# Substitutions in a minibinder against a Croceicoccus DUF1643 domain-containing protein

The target was a DUF1643 domain-containing protein from Croceicoccus.

Target sequence: MNAALAIERIARWATAAKLDFRHDRAGGHGAVFSRCGRYRYLLWRDAGPGCELLGIAMLNPSKADHLHNDPTIARCHSRALEEGASLLVWNLFALRETDPLKLKKRRGPVGGRNDEATRLALEIAPRTIAAWGVHGAHRGRADQVARLAQESGYALMCLGVTKEGHPRHPLYLKKGTPMQGWPLQPISEPPSDTSTVPVALAAMSESR

Starting binder sequence: MSNFDEFSREHLEHDLKILKRAQKALDEGERAEDIELESSEGSTMGLQHWMPEEEVPEFIKEVESLLNQ

Predicted starting complex, target first:
Amino acid sequence: MNAALAIERIARWATAAKLDFRHDRAGGHGAVFSRCGRYRYLLWRDAGPGCELLGIAMLNPSKADHLHNDPTIARCHSRALEEGASLLVWNLFALRETDPLKLKKRRGPVGGRNDEATRLALEIAPRTIAAWGVHGAHRGRADQVARLAQESGYALMCLGVTKEGHPRHPLYLKKGTPMQGWPLQPISEPPSDTSTVPVALAAMSESR
Amino acid sequence: MSNFDEFSREHLEHDLKILKRAQKALDEGERAEDIELESSEGSTMGLQHWMPEEEVPEFIKEVESLLNQ
Repeated sequence: MNAALAIERIARWATAAKLDFRHDRAGGHGAVFSRCGRYRYLLWRDAGPGCELLGIAMLNPSKADHLHNDPTIARCHSRALEEGASLLVWNLFALRETDPLKLKKRRGPVGGRNDEATRLALEIAPRTIAAWGVHGAHRGRADQVARLAQESGYALMCLGVTKEGHPRHPLYLKKGTPMQGWPLQPISEPPSDTSTVPVALAAMSESR
Repeated sequence: MSNFDEFSREHLEHDLKILKRAQKALDEGERAEDIELESSEGSTMGLQHWMPEEEVPEFIKEVESLLNQ
């Protein structure tokens, strides 16, 4: 799906969910926030006509909004451009917080619309990079999201893993780091479409 | 191509300082999982969250090269 059609779907979802849709049409930049501003569900950067979305899923939002990048979003945007893609960012937790240790102490960090945002993001982006790091294990959230992706028939990728097998955050990854399947368990060659549904996601779905 | 050429000079100067402190701690025998980095944005992140410890010397050289341009 090209970025323009995807942004239109995001706008319709944000309206139906009574969220704050912010879009700089001239720059092709945007984000969806909760009305109170405490949660950021989606953020995008359009790379131009004909580009598909590349999803990058991280721990939680920091300072970036519809107009302004932080260093993390700047790296994600650069990686999407290397892939010839427009950027779509979503998070395990939608709560805006700059410090992952402070995030662990907050109530309601997921956000009430974040599972909807996650399902939409997986549907509109043909590839999604998991990049949430070791703190994604907080409250079992990484497993919940991996199971949601499996139930929706979508596979996740990564740009590498930590020693404990968590998908690495992109801030300091080298440019050109190859994408690979995540989790790194043996993955059967996918049979048809989003490809890893029956086999790769089974490795993640056994824990409830 | 440079790994960090989209970062501002201020960001790179901060990263160089922090990466040099991390390398010193590694050289003194601290474990990578015990090293915390404070980003230029004020958040604290573990070294392993961002990069493998064996990549730190290369990142220092890369950032030094960018700051000399």

All structures and outcomes were computed predictions, and nothing was measured in the laboratory.

## Q48D

In the prediction, the Q48D mutant looked like a large improvement on the starting design. Gln48, in a binder loop, had only grazed target Thr162, Lys163 and Glu164. Asp48 rested against Thr162, hydrogen-bonded to the Lys163 backbone and engaged target Arg168 through both a salt bridge and its own backbone. A short acidic side chain probably suited this basic patch. Binder His49 also gained a main-chain hydrogen bond with target His169. The mutant became the incumbent, the design on which further substitutions were made.

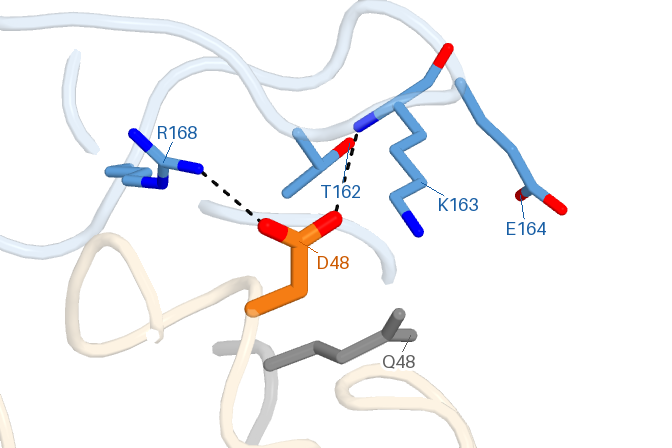
Q48D beside target Thr162, Lys163, Glu164 and Arg168, with the old side chain gray, the new one orange and target residues blue. In every panel, a dashed line is a polar contact in that particular model; the discussion ignores those that don't recur across predictions.

## W50F

Following W50F, the complex showed impaired predicted binding. Binder loop residue Trp50 had lain against target His169, Leu171 and Tyr172. Phe50 reached the same partners, although binder Ser39 lost contact with Tyr172. The smaller ring may have covered this surface less fully than the indole did. The incumbent kept Trp50.

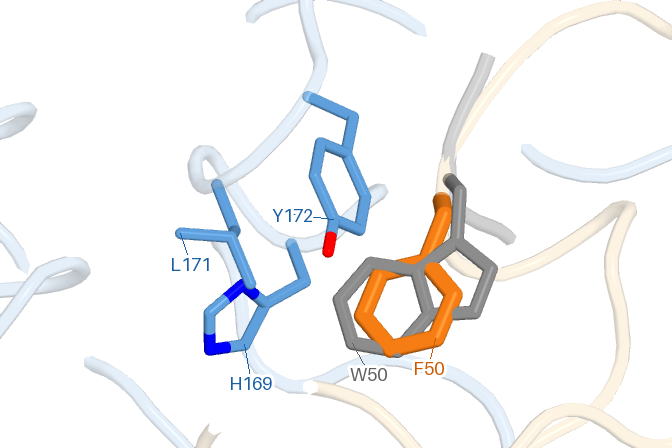
W50F with target His169, Leu171 and Tyr172.

## D15L

D15L was predicted to be strongly favorable for binding. Asp15, in the binder's first helix, had both touched and hydrogen-bonded to target Tyr172. Leu15 gave up the hydrogen bond and kept the packing, which suggested that the tyrosine ring was better served by a nonpolar neighbor than by a carboxylate that is costly to shield from water. Elsewhere, binder Met45 gained contact with target His169, while binder Phe7 parted from target Pro71 and Leu171. Q48D+D15L became the incumbent.

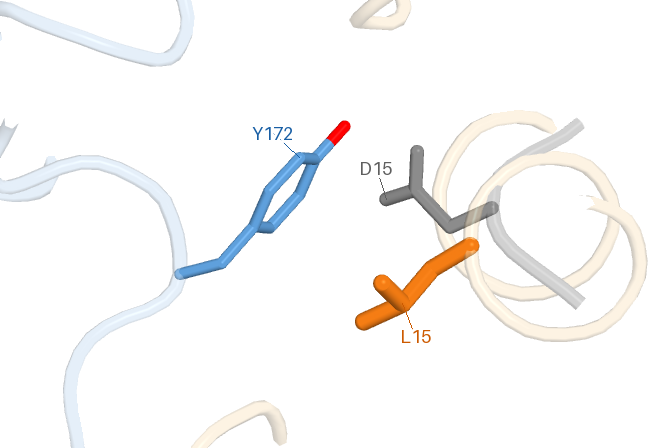
D15L next to target Tyr172.

## N3K

Were N3K adopted, the target was expected to be held far more weakly. Asn3, in the binder's N-terminal loop, had hydrogen-bonded to the backbone of target Lys175. Lys3 lost that bond, while retaining a main-chain hydrogen bond to target Arg75 and contact with target Lys174. Adding a positive charge among these basic residues probably compounded the loss. The substitution was not carried forward.

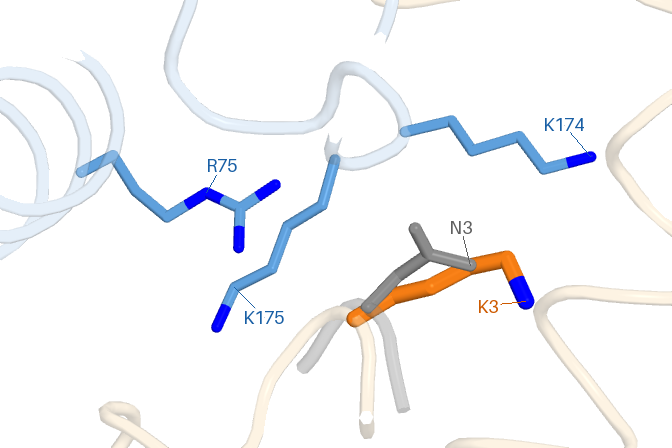
N3K among target Arg75, Lys174 and Lys175.

## W50Y

As modelled, the W50Y mutant looked like a step backward. Binder Tyr50 stayed against target His169 and Tyr172 but no longer reached Leu171 as tryptophan had. Since phenylalanine had kept that contact and still fared worse, the size and shape of the indole seemed the likelier explanation for both results. Trp50 was again retained.

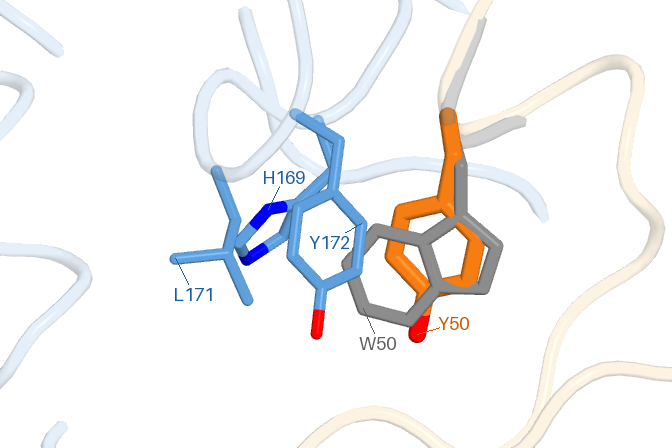
W50Y with target His169, Leu171 and Tyr172.

## M45H

After M45H, predicted binding was essentially unchanged. Met45, on the binder's second strand, had touched target His169, whereas His45 lay against target Pro100 and His135. Nearby, binder His49 gained packing with His169 but lost its contacts with target Gly133 and Val134. These exchanges may have roughly cancelled, and the incumbent stood.

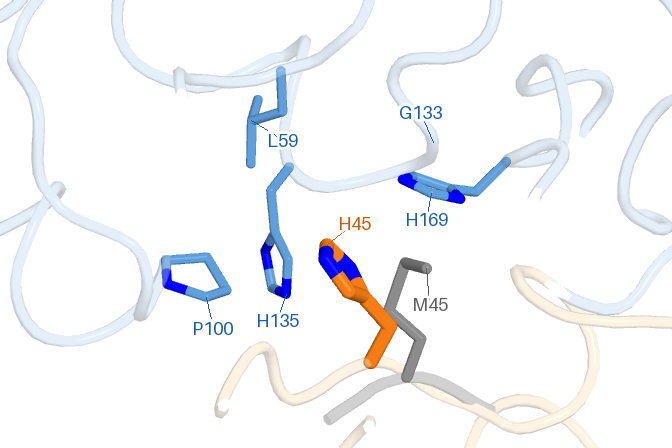
M45H near target Leu59, Pro100, Gly133, His135 and His169.

## T44E

The computed effect of T44E was strongly unfavorable. Thr44, also on the binder's second strand, had made only glancing contact with target His135, and Glu44 merely brushed target Lys63 and Thr98. The binder as a whole shifted, however. Its Phe4 left target Arg75, and its Phe7 and Ile18 left target Tyr172, while new contacts formed with target Pro71 and Leu171. The longer, charged side chain may have been hard to accommodate in the previous orientation. Thr44 was kept.

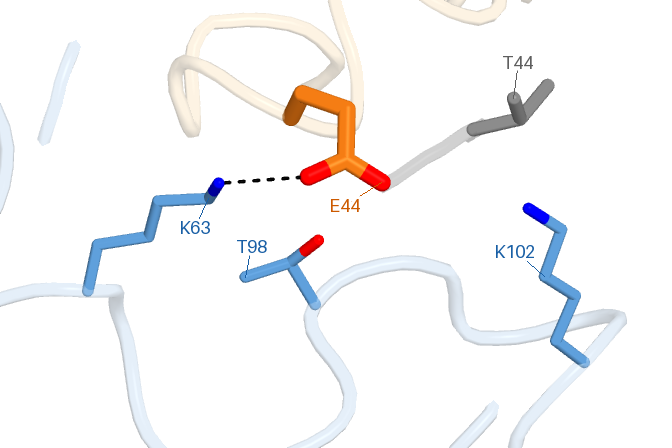
T44E, with the old binder laid onto the new pose, near target Lys63, Thr98 and Lys102.

## H49D

With H49D adopted, the target was predicted to be held more tightly. Like His49, Asp49 in the binder loop sat against target Gly133 and Val134 and hydrogen-bonded to the backbones of Val134 and target His169, but it lost histidine's contact with target Thr162. Binder Met1 gained contact with target Lys175, and binder Ser40 lost a main-chain hydrogen bond to target Tyr172. These contacts did not explain the gain, though a negative charge may have suited the basic surroundings. Q48D+D15L+H49D became the incumbent.

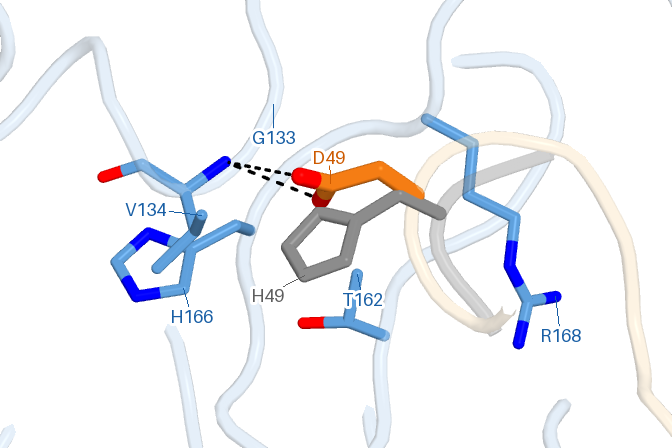
H49D with target Gly133, Val134, Thr162, His166 and Arg168.

## E41D

The E41D mutant looked like a setback in the prediction. Binder loop residue Glu41 had lain along target Asp70, Pro71 and Thr72, hydrogen-bonding to both the side chain and the backbone of Thr72 despite the like charge of Asp70. Asp41 kept the Pro71 contact and the bond to the Thr72 side chain, and remained close to Asp70. The shorter acid apparently bore the repulsion with less to offset it. Binder Trp50 also lost contact with target Leu171, and the incumbent was unchanged.

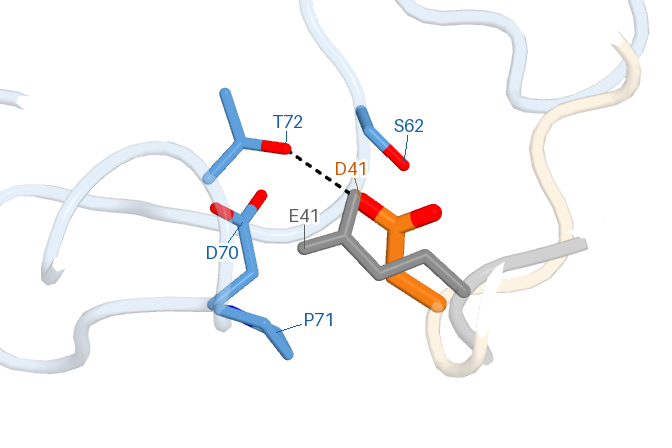
E41D beside target Ser62, Asp70, Pro71 and Thr72.

## E55S

Following E55S, the complex showed about the same computed binding. Glu55, in the binder's second helix, had leaned on target Lys174 without forming a salt bridge, and Ser55 scarcely reached it. Binder Ser40 regained its main-chain hydrogen bond to target Tyr172. The glutamate seemed to contribute little, but with no gain from replacing it, Glu55 stayed.

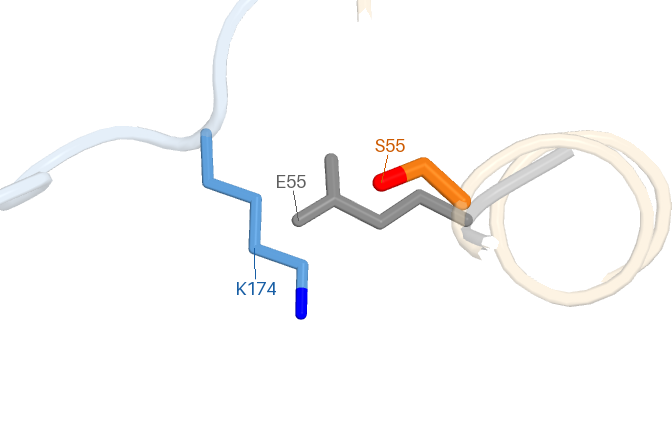
E55S next to target Lys174.

## F4H

F4H was computed to be highly unfavorable for binding. Phe4, in the binder's N-terminal loop, had nestled against target Arg75 and Tyr172, whereas His4 made only marginal contact with Tyr172. The smaller, more polar imidazole probably could not replace a phenyl ring against the arginine and tyrosine side chains. Binder Phe7 regained target Leu171, and binder Met1 lost target Lys175. The substitution was dropped.

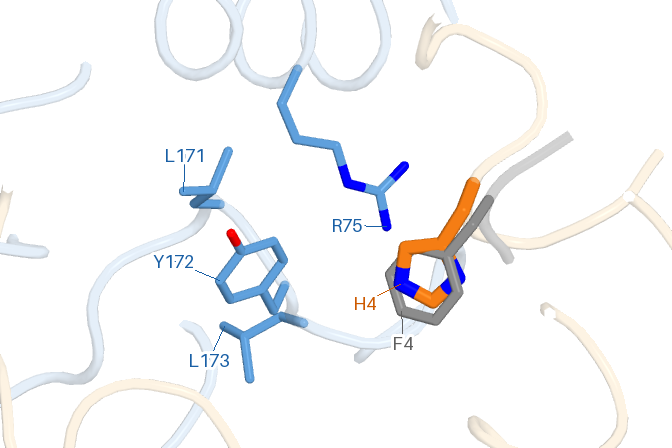
F4H with target Arg75, Leu171, Tyr172 and Leu173.

## F4D

Were F4D adopted, the predicted hold on the target would be much weaker. Binder Asp4 lost the phenylalanine's packing with target Arg75 and Tyr172 and only skimmed Arg75, forming no salt bridge despite its complementary charge. Binder Phe59 also moved from target Lys174 to Tyr172. Together with F4H, this suggested that position 4 depended on a large nonpolar surface. Phe4 remained in the incumbent.

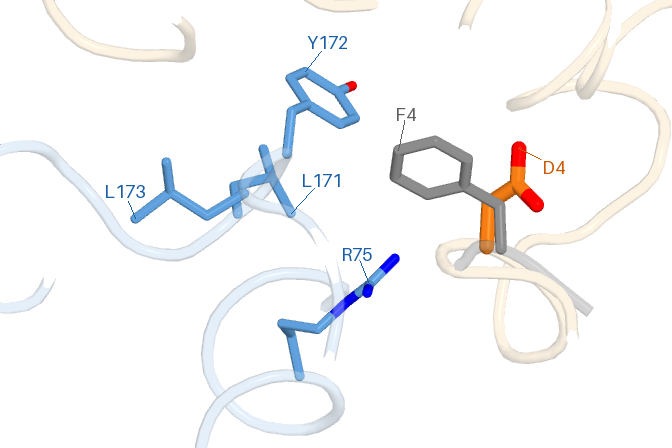
F4D with target Arg75, Leu171, Tyr172 and Leu173.

## H11I

As modelled, the H11I mutant looked neither better nor worse than the incumbent. His11, in the binder's first helix, had touched target Pro71, and Ile11 did the same. Binder Phe7 gained target Leu171 as binder Met1 lost target Lys175. Simple contact with the proline ring appeared to be within reach of either side chain. His11 was kept.

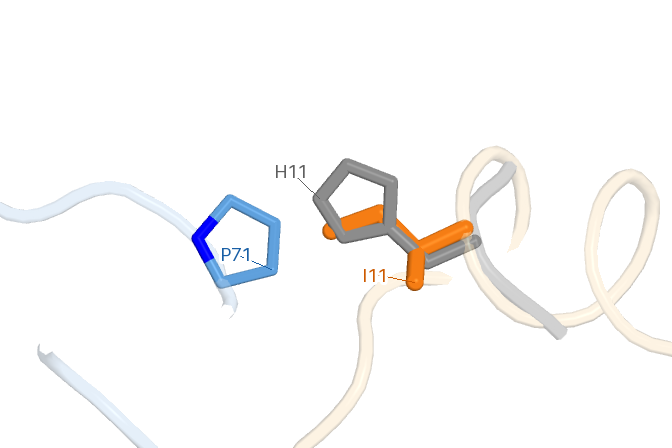
H11I beside target Pro71.

## D48M

After D48M, the complex showed weaker predicted binding. Binder Met48 preserved the contact with target Thr162 and the main-chain hydrogen bond to target Arg168, but lost the Arg168 salt bridge and the bond to the target Lys163 backbone. Binder Glu53 and Glu58 also lost their salt bridges, while binder Glu33 gained one. With both glutamine and methionine falling short of aspartate, the carboxylate's interactions were the likely advantage here. Asp48 was retained.

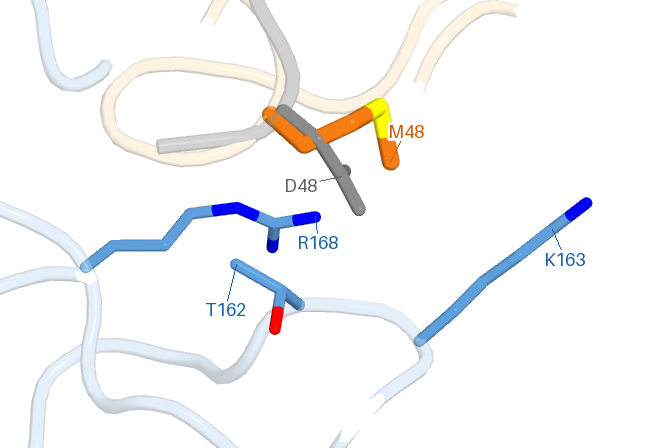
D48M with target Thr162, Lys163 and Arg168.

## D5N

The predicted effect of D5N was unfavorable. Asp5, in the binder's N-terminal loop, had formed a salt bridge with target Lys175, which Asn5 reduced to a hydrogen bond. Because the two side chains are similar in size, the lost charge was a plausible cause, although distant contacts changed too: binder Met51 left target Tyr172, and binder Glu41 lost its bond to the target Thr72 backbone. The incumbent kept Asp5.

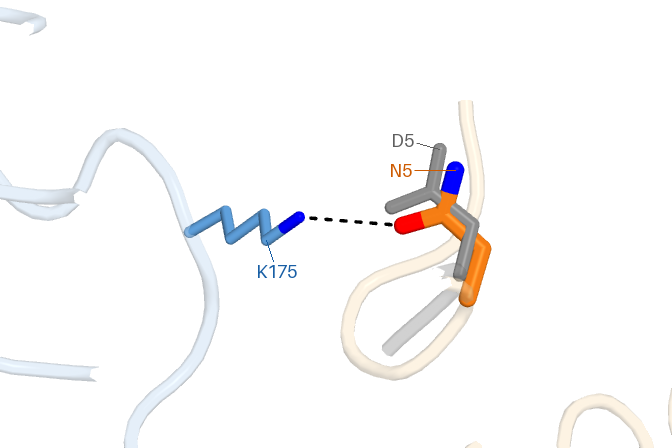
D5N next to target Lys175.

## E41N

Were E41N adopted, the target was expected to be held about as tightly as before. Binder Asn41 lost the glutamate's packing with target Thr72 and its bond to that residue's backbone, but kept the side-chain bond and turned the like-charge approach to target Asp70 into a hydrogen bond. Comparison with the similarly sized aspartate suggested that removing the charge offset the shorter reach. Glu41 stayed.

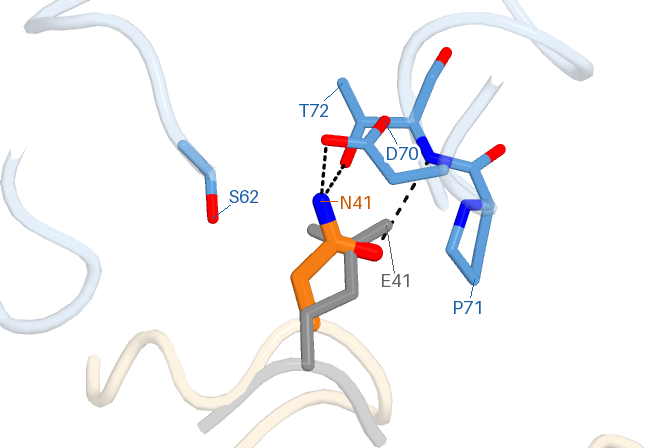
E41N beside target Ser62, Asp70, Pro71 and Thr72.

## Q48D+D15L+H49D

The best design overall carried Q48D+D15L+H49D. It ranked far above the starting design, and its interface was predicted with confidence.

Final binder sequence: MSNFDEFSREHLEHLLKILKRAQKALDEGERAEDIELESSEGSTMGLDDWMPEEEVPEFIKEVESLLNQ

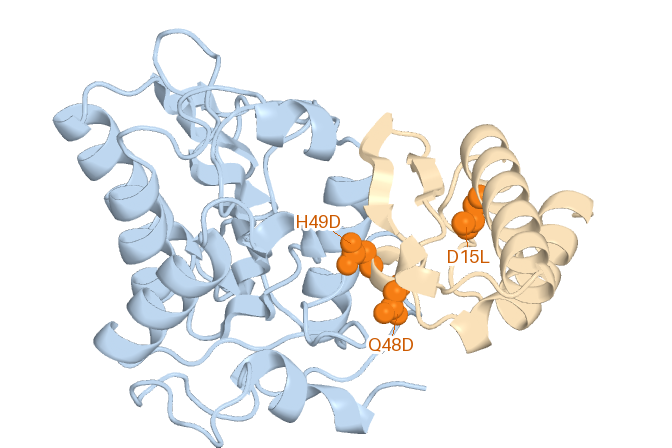
The whole final complex, with the target pale blue, the binder pale orange and the side chains of Q48D+D15L+H49D as orange spheres.

The predictions favored a binder that surrounded target Tyr172 with large nonpolar side chains: leucine at binder position 15, phenylalanine at 4, which also met target Arg75, and tryptophan at 50, which also covered target His169 and Leu171. Around these they favored aspartates, at binder position 48 facing target Arg168, at 5 facing target Lys175, and at 49 beside target Gly133 and Val134. Asparagine suited binder position 3, where it bonded to the target backbone, and either glutamate or asparagine served at 41. Binder positions 11, 45 and 55 each tolerated the one alternative tried.

The predictions disfavored, on the binder, smaller aromatic rings at 50, polar replacements at 4, neutral side chains at 5 and 48, lysine at 3 among the target's basic residues, a shortened acid at 41 near target Asp70, and glutamate at 44.